# Changing a nanobody against a bacterial nucleotidyltransferase domain-containing protein

Target sequence: MAFQLEKITALAELYGTTRLYLFGSALDNPDEARDIDLACDGISGWKLYELAARLENELNIPFDVVPLSPPNKFTRLIEQRGRRLL

Starting nanobody, numbered sequentially along its chain: QVQLQESGGGLVQAGGSLRLSCAASGRTFRIRTMGWFRQAPGKEREFVATVFVKVDIPVYADFVKGRFTLSRDNAKNMVYLQMNSLKPEDTAVYYCGARVRQRRDGNIKSYLYWGQGTQVTVSS

A model of the two together, with the target as the first chain:
Amino acid sequence: MAFQLEKITALAELYGTTRLYLFGSALDNPDEARDIDLACDGISGWKLYELAARLENELNIPFDVVPLSPPNKFTRLIEQRGRRLL
Amino acid sequence: QVQLQESGGGLVQAGGSLRLSCAASGRTFRIRTMGWFRQAPGKEREFVATVFVKVDIPVYADFVKGRFTLSRDNAKNMVYLQMNSLKPEDTAVYYCGARVRQRRDGNIKSYLYWGQGTQVTVSS
Repeated sequence: MAFQLEKITALAELYGTTRLYLFGSALDNPDEARDIDLACDGISGWKLYELAARLENELNIPFDVVPLSPPNKFTRLIEQRGRRLL
Repeated sequence: QVQLQESGGGLVQAGGSLRLSCAASGRTFRIRTMGWFRQAPGKEREFVATVFVKVDIPVYADFVKGRFTLSRDNAKNMVYLQMNSLKPEDTAVYYCGARVRQRRDGNIKSYLYWGQGTQVTVSS
């Protein structure tokens, strides 16, 4: 898991991400997670789709990447309960 | 392969409403995210709204401010953008986009697909 998180973070930084959170099932059950949910800031919606695609292609694991901006109840919950990676 | 087709654009007076539709066809069970972007002449393409198929949670750009509502019909593989209280600043080509996951030779590959766009023009 630790090597995967470093690679995820490095790729997200390459795309211009300023904040990055891990949330969802990979946070709760990291060894059994079938997919990885991330939330990020600093990149536009187009680049958000490109980052998700790049992560899946590089790591061969399903990813979903959601924006943290603009803030709402869902993003605030991620900021409160998620694991910050960047 | 997935194909996306937008419809519902047109000319409308300020304060009016339009409903955009995006029909997905092909291997649609592989779609993970669908959403709307827009591009005005001479400007960068900007995010409008998206929905994650797995969790059905819509996310909107800040400029929407409650004026637009994204919805989907999974049985028909349709995503809609209901646009109310339209302003001249909303004039743009609106694009439907999708992220599609594909399994190939035991590997997971992800691709981005775009429609050709539908013009929305809001007159004062």

Every structure and outcome here is a computed prediction, not a laboratory measurement.

## Gly106Ile and Ser110Gly

The starting nanobody, our first reference, has no reliable pose and so no assignable contacts. Do these CDR3 changes improve its binding?

Result: No, predicted binding declines. The candidate also lacks a reliable pose, so contacts cannot explain why.

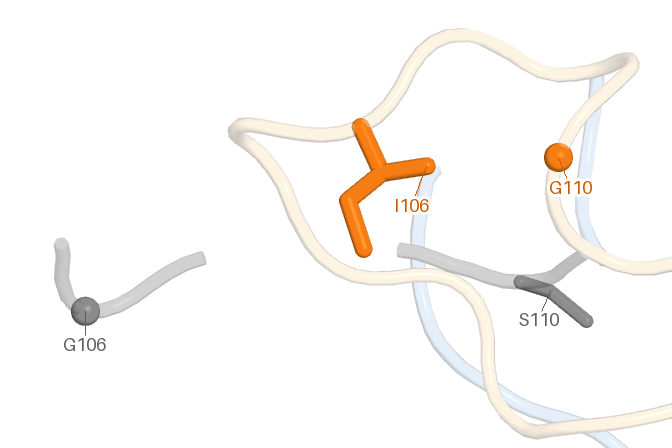
Gly106Ile and Ser110Gly (old side chains gray, new orange), with the old binder overlaid on the new pose and no target residue (otherwise blue) close enough to draw. In every panel, a dashed line is a polar contact in that particular model; some don't hold up in repeat predictions, and the text doesn't count them.

## Ile57Leu, Arg101Phe and Gly106Ser

Ile57 lies in CDR2, and Arg101 and Gly106 in CDR3, all without known partners. Can these changes be made without losing binding?

Result: No, binding is expected to drop. The pose remains too uncertain to suggest a reason.

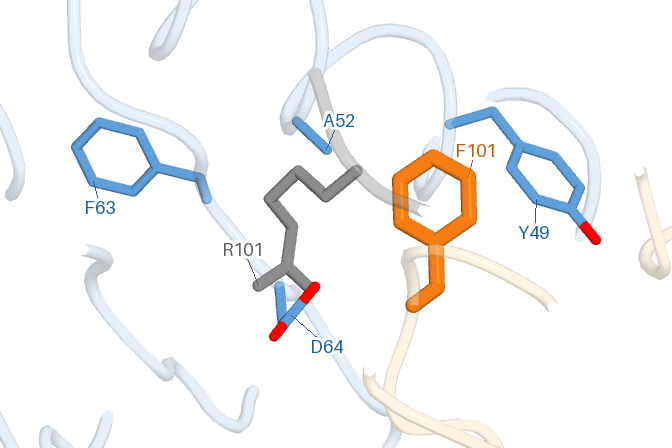
Arg101Phe near target Tyr49, Ala52, Phe63 and Asp64, with the old binder overlaid on the new pose.

## Val55Phe and Arg99Tyr

Neither Val55 in CDR2 nor Arg99 in CDR3 has established contacts. Does making both aromatic impair binding?

Result: No, predicted binding improves, and this candidate becomes the reference. Phe55 rests against target Phe23, Asp37, Val66 and Phe74, while Tyr99 meets target Tyr49 and hydrogen-bonds to Glu56. Either ring, or both, may anchor the pose.

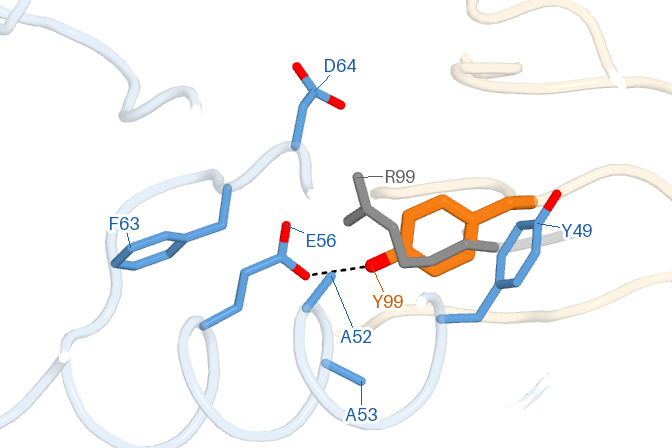
Arg99Tyr near target Tyr49, Ala52, Ala53 and Glu56.

## Tyr99Asn and Gly106Tyr

In CDR3, Tyr99 engages target Tyr49 and Glu56, and Gly106 makes a backbone hydrogen bond with target Asn60. Do these changes compromise binding?

Result: Yes, modelled binding is compromised, and no dependable pose remains. Losing the ring or glycine's flexibility could be responsible.

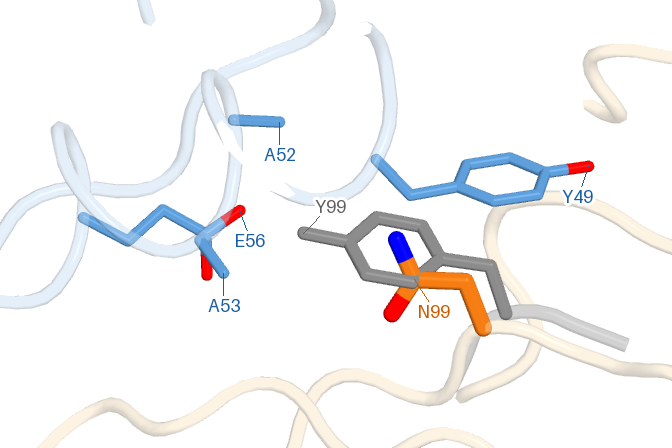
Tyr99Asn beside target Tyr49, Ala52, Ala53 and Glu56.

## Thr33Val, Phe52Asn and Leu112Ile

Thr33 (CDR1) grazes target Tyr49, Phe52 (CDR2) covers target Val66 and Pro67, and Leu112 (CDR3) meets target Trp46. Does this candidate improve on the reference?

Result: Yes, predicted binding improves greatly, and all three changes are kept. Val33 sits against target Tyr49, Ile112 spans target Trp46, Tyr49 and Glu50, and Asn52 makes little contact. Target Trp46 also gains packing from binder Phe47 and Thr50 and a backbone hydrogen bond with binder Trp36. Better enclosure of these aromatics probably helps, though no single change can be credited.

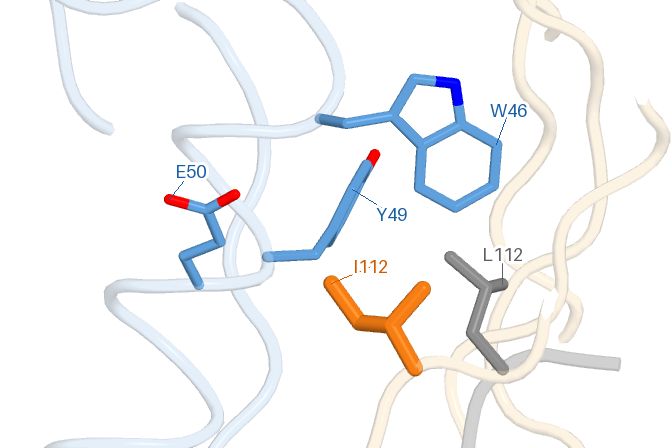
Leu112Ile beside target Trp46, Tyr49 and Glu50.

## Phe55Val and Ile112Leu

Phe55 touches target Phe23, Asp64, Val66 and Phe74, and Ile112 touches target Trp46, Tyr49 and Glu50. Can both revert without losing binding?

Result: No, predicted binding drops sharply. Val55 only brushes target Val66, Leu112 loses target Tyr49, and binder Lys54 loses its salt bridge to target Asp35. Poorer packing at either site could explain the drop.

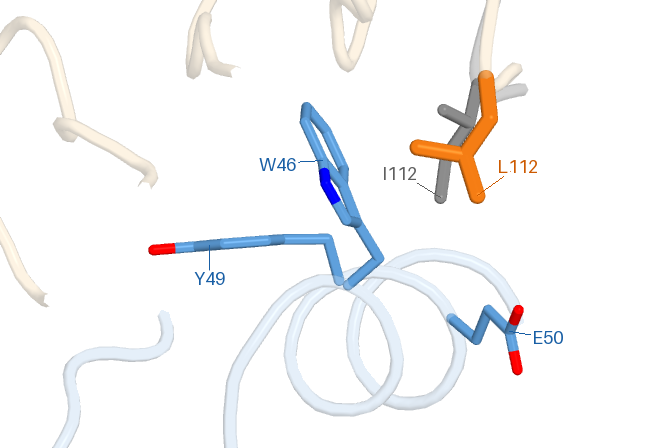
Ile112Leu beside target Trp46, Tyr49 and Glu50.

## Asn52His and Ser110Tyr

Asn52 skims target Asp64 and Val65. Ser110 lies against target Ala53 and Glu56, with a hydrogen bond to Glu56 and a backbone one to Asn57. Does enlarging both impair binding?

Result: Yes, computed binding is impaired. His52 hydrogen-bonds to target Asp64, and Tyr110 reaches target Trp46, Tyr49, Ala52 and Ala53. However, the pose shifts and binder Trp36 and Phe47 release target Trp46, which may outweigh those gains.

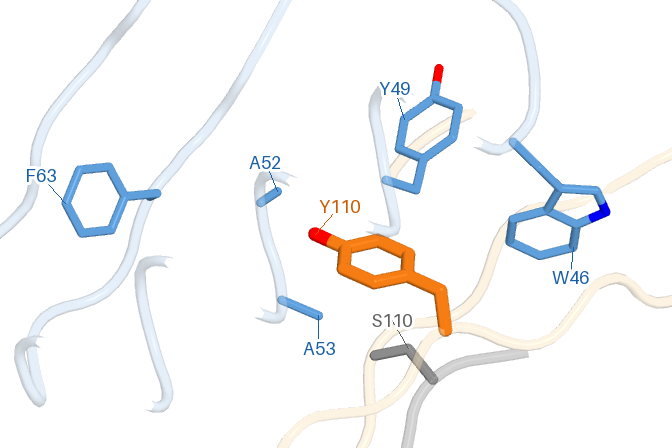
Ser110Tyr near target Trp46, Tyr49, Ala52 and Ala53, with the old binder overlaid on the new pose.

## Thr50Val

Thr50 in CDR2 contacts target Trp46 and Tyr49. Does swapping its hydroxyl for a methyl compromise binding?

Result: Yes, predicted binding is severely compromised. Val50 keeps only target Tyr49, and binder Trp36 and Phe47 lose their hold on target Trp46. Since the shapes are similar, threonine's polarity probably matters.

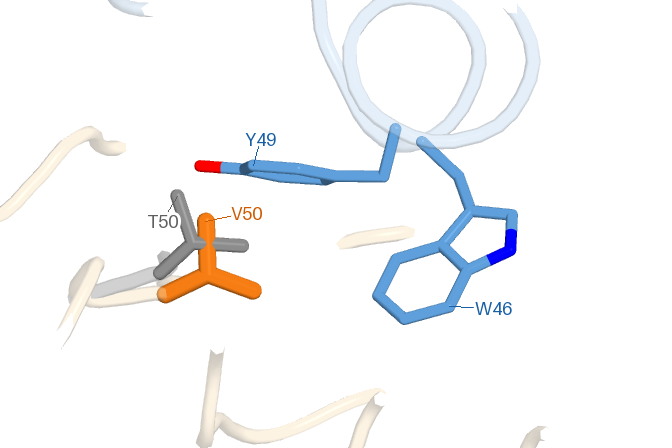
Thr50Val beside target Trp46 and Tyr49.

## Arg101Ile

Arg101 in CDR3 forms salt bridges with target Glu56 and Asp64, touches Pro62 and hydrogen-bonds to the Phe63 backbone. Does isoleucine improve on the reference?

Result: No, modelled binding declines steeply. Ile101 merely leans on target Glu56. Binder Arg32 picks up target Asp64, but apparently cannot replace a charge between both acids.

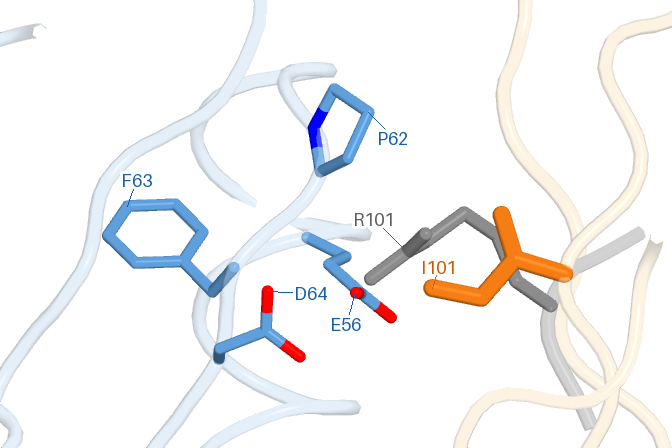
Arg101Ile near target Glu56, Pro62, Phe63 and Asp64.

## Gly35Ser

Gly35 in CDR1 lightly touches target Trp46. Can it take a side chain without losing binding?

Result: No, binding is expected to fall sharply. Ser35 hydrogen-bonds to target Tyr49, but binder Trp36 and Thr50 lose their contacts with target Trp46. Glycine probably leaves room that the tryptophan needs.

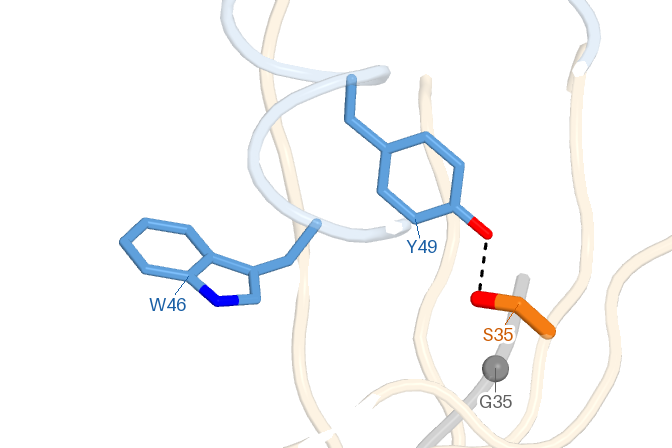
Gly35Ser beside target Trp46 and Tyr49.

## Val59Thr

Val59 in CDR2 rests on target Pro67. Does threonine impair binding?

Result: No, predicted binding is left about the same, and the reference keeps valine. Thr59 preserves the contact, suggesting that this spot tolerates a hydroxyl.

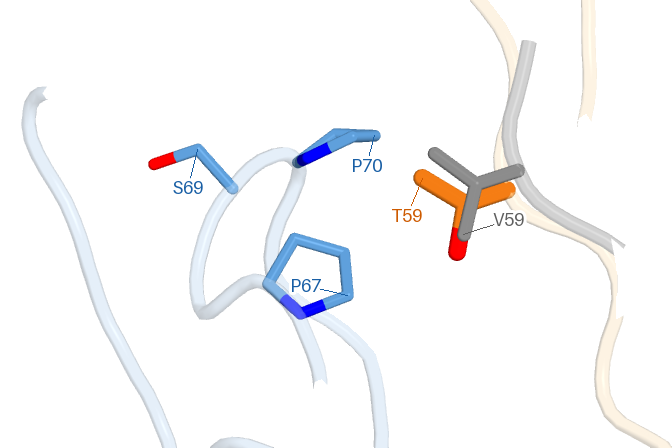
Val59Thr near target Pro67, Ser69 and Pro70.

## Arg101Asn

Arg101 bridges target Glu56 and Asp64 and contacts Pro62 and Phe63. Does a neutral, polar replacement compromise binding?

Result: Yes, computed binding suffers greatly. Asn101 hydrogen-bonds to target Glu56 alone. Together with the isoleucine result, this suggests a need for arginine's reach and charge.

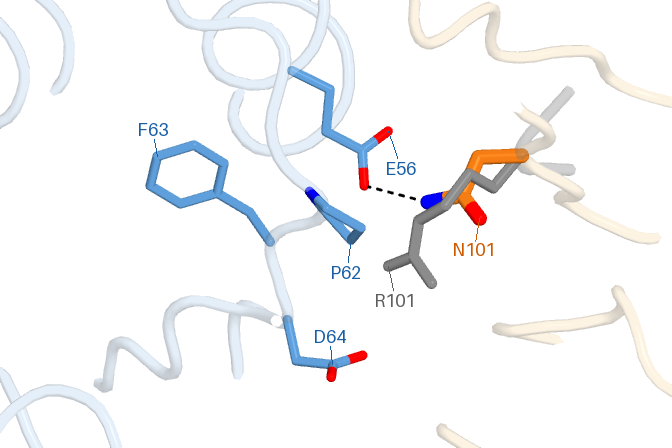
Arg101Asn near target Glu56, Pro62, Phe63 and Asp64.

## Tyr111Gly

Tyr111 in CDR3 has no lasting contact with the target. Does removing its side chain improve binding?

Result: Yes, predicted binding improves, and Gly111 joins the reference. It only grazes target Ala53, but binder Arg32 gains a salt bridge to target Asp64, and binder Phe55 reaches target Asp37. The benefit seems indirect, perhaps from a loop that settles more easily.

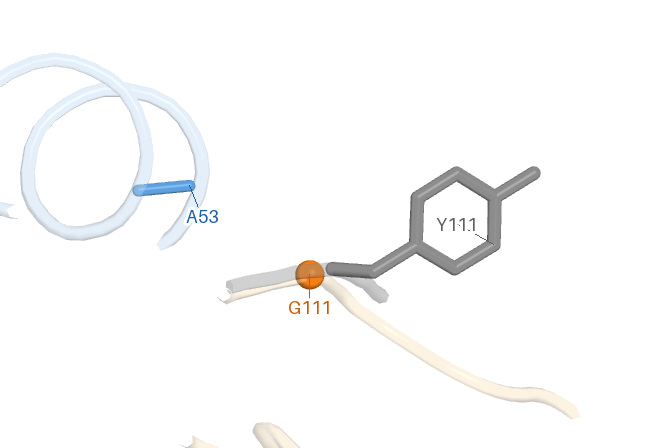
Tyr111Gly beside target Ala53.

## Gly111Leu and Ile112Tyr

Gly111 skims target Ala53, while Ile112 sits against target Trp46 and Tyr49. Can both grow without losing binding?

Result: No, modelled binding drops heavily. Leu111 finds no stable partner, Tyr112 keeps only target Trp46, and binder Trp36 and Thr50 lose their contacts with that tryptophan. Bulk at either position may disturb the fit.

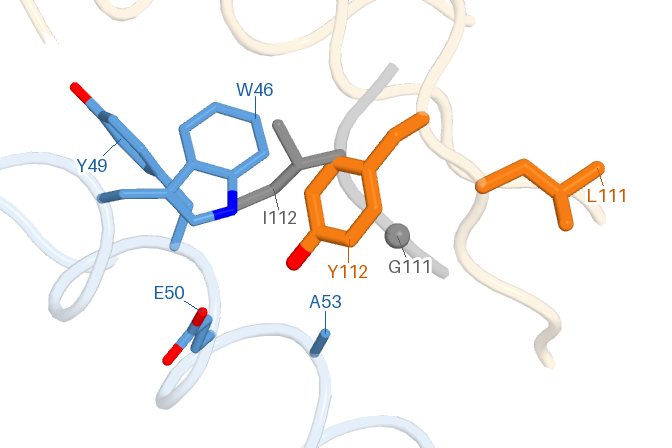
Gly111Leu and Ile112Tyr near target Trp46, Tyr49, Glu50 and Ala53.

## Phe55Val, Tyr99Arg and Lys109Arg

Phe55 meets target Phe23, Asp37, Val66 and Phe74. Tyr99 lies along target Tyr49, Ala52, Ala53 and Glu56, and Lys109 (CDR3) brushes target Asn57. Do these changes impair binding?

Result: No, predicted binding holds roughly level, and the reference stays. Val55 retains target Val66 and Phe74. Arg99 keeps most of the tyrosine's packing and forms salt bridges with target Glu56 and Asp64, possibly offsetting the smaller valine. Neither ring appears essential in this combination.

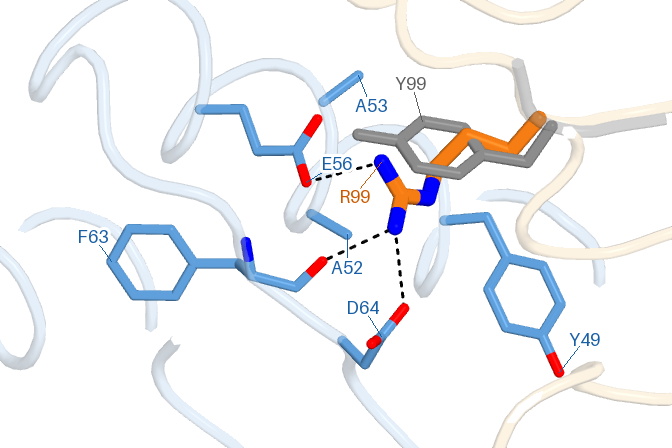
Tyr99Arg near target Tyr49, Glu56, Phe63 and Asp64.

## Ile57Arg

Ile57 in CDR2 leans on target Phe74. Does arginine compromise binding?

Result: No, computed binding is essentially intact, though the change is not kept. Arg57 still meets target Phe74, plausibly through its hydrocarbon stem.

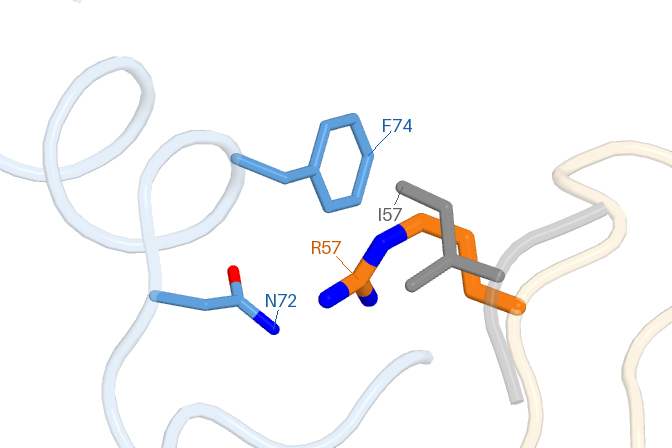
Ile57Arg near target Asn72 and Phe74.

## What this target wants

The best design carries Thr33Val, Phe52Asn, Val55Phe, Arg99Tyr, Tyr111Gly and Leu112Ile, and is predicted to bind far better than the start.

Final sequence: QVQLQESGGGLVQAGGSLRLSCAASGRTFRIRVMGWFRQAPGKEREFVATVNVKFDIPVYADFVKGRFTLSRDNAKNMVYLQMNSLKPEDTAVYYCGAYVRQRRDGNIKSGIYWGQGTQVTVSS

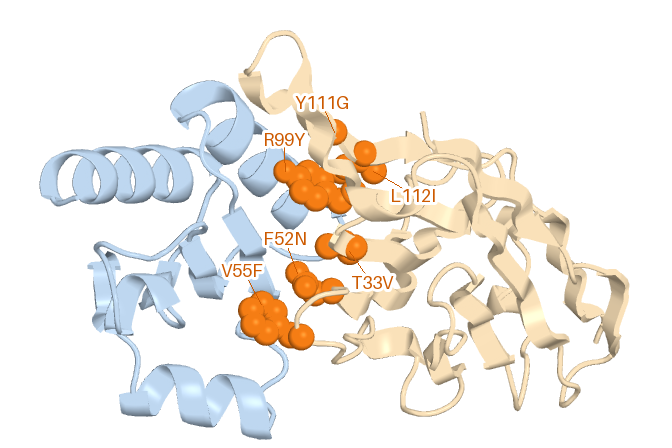
The final complex, with the target pale blue, the binder pale orange and changed side chains as orange spheres.

The predictions favor a snug fit around the target's helical Trp46 and Tyr49. The binder supplies it with branched Val33 and Ile112, polar Thr50, tiny Gly35, and framework Trp36, Phe47 and Trp114.

They also favor long, positive side chains facing the target's acids. Binder Arg101 spans target Glu56 and Asp64, supported by binder Arg32 and Lys54, the latter also reaching target Asp35 and Asp37. Binder Phe55 covers the hydrophobic patch around target Phe74, and binder Tyr99 lines the helix, although valine and arginine serve comparably together alongside Lys109Arg. Glycine is preferred at binder position 111, while positions 57 and 59 allow some variety.

Avoid short, neutral replacements for binder Arg101 and changes that loosen the hold on target Trp46, even when they add a hydrogen bond elsewhere.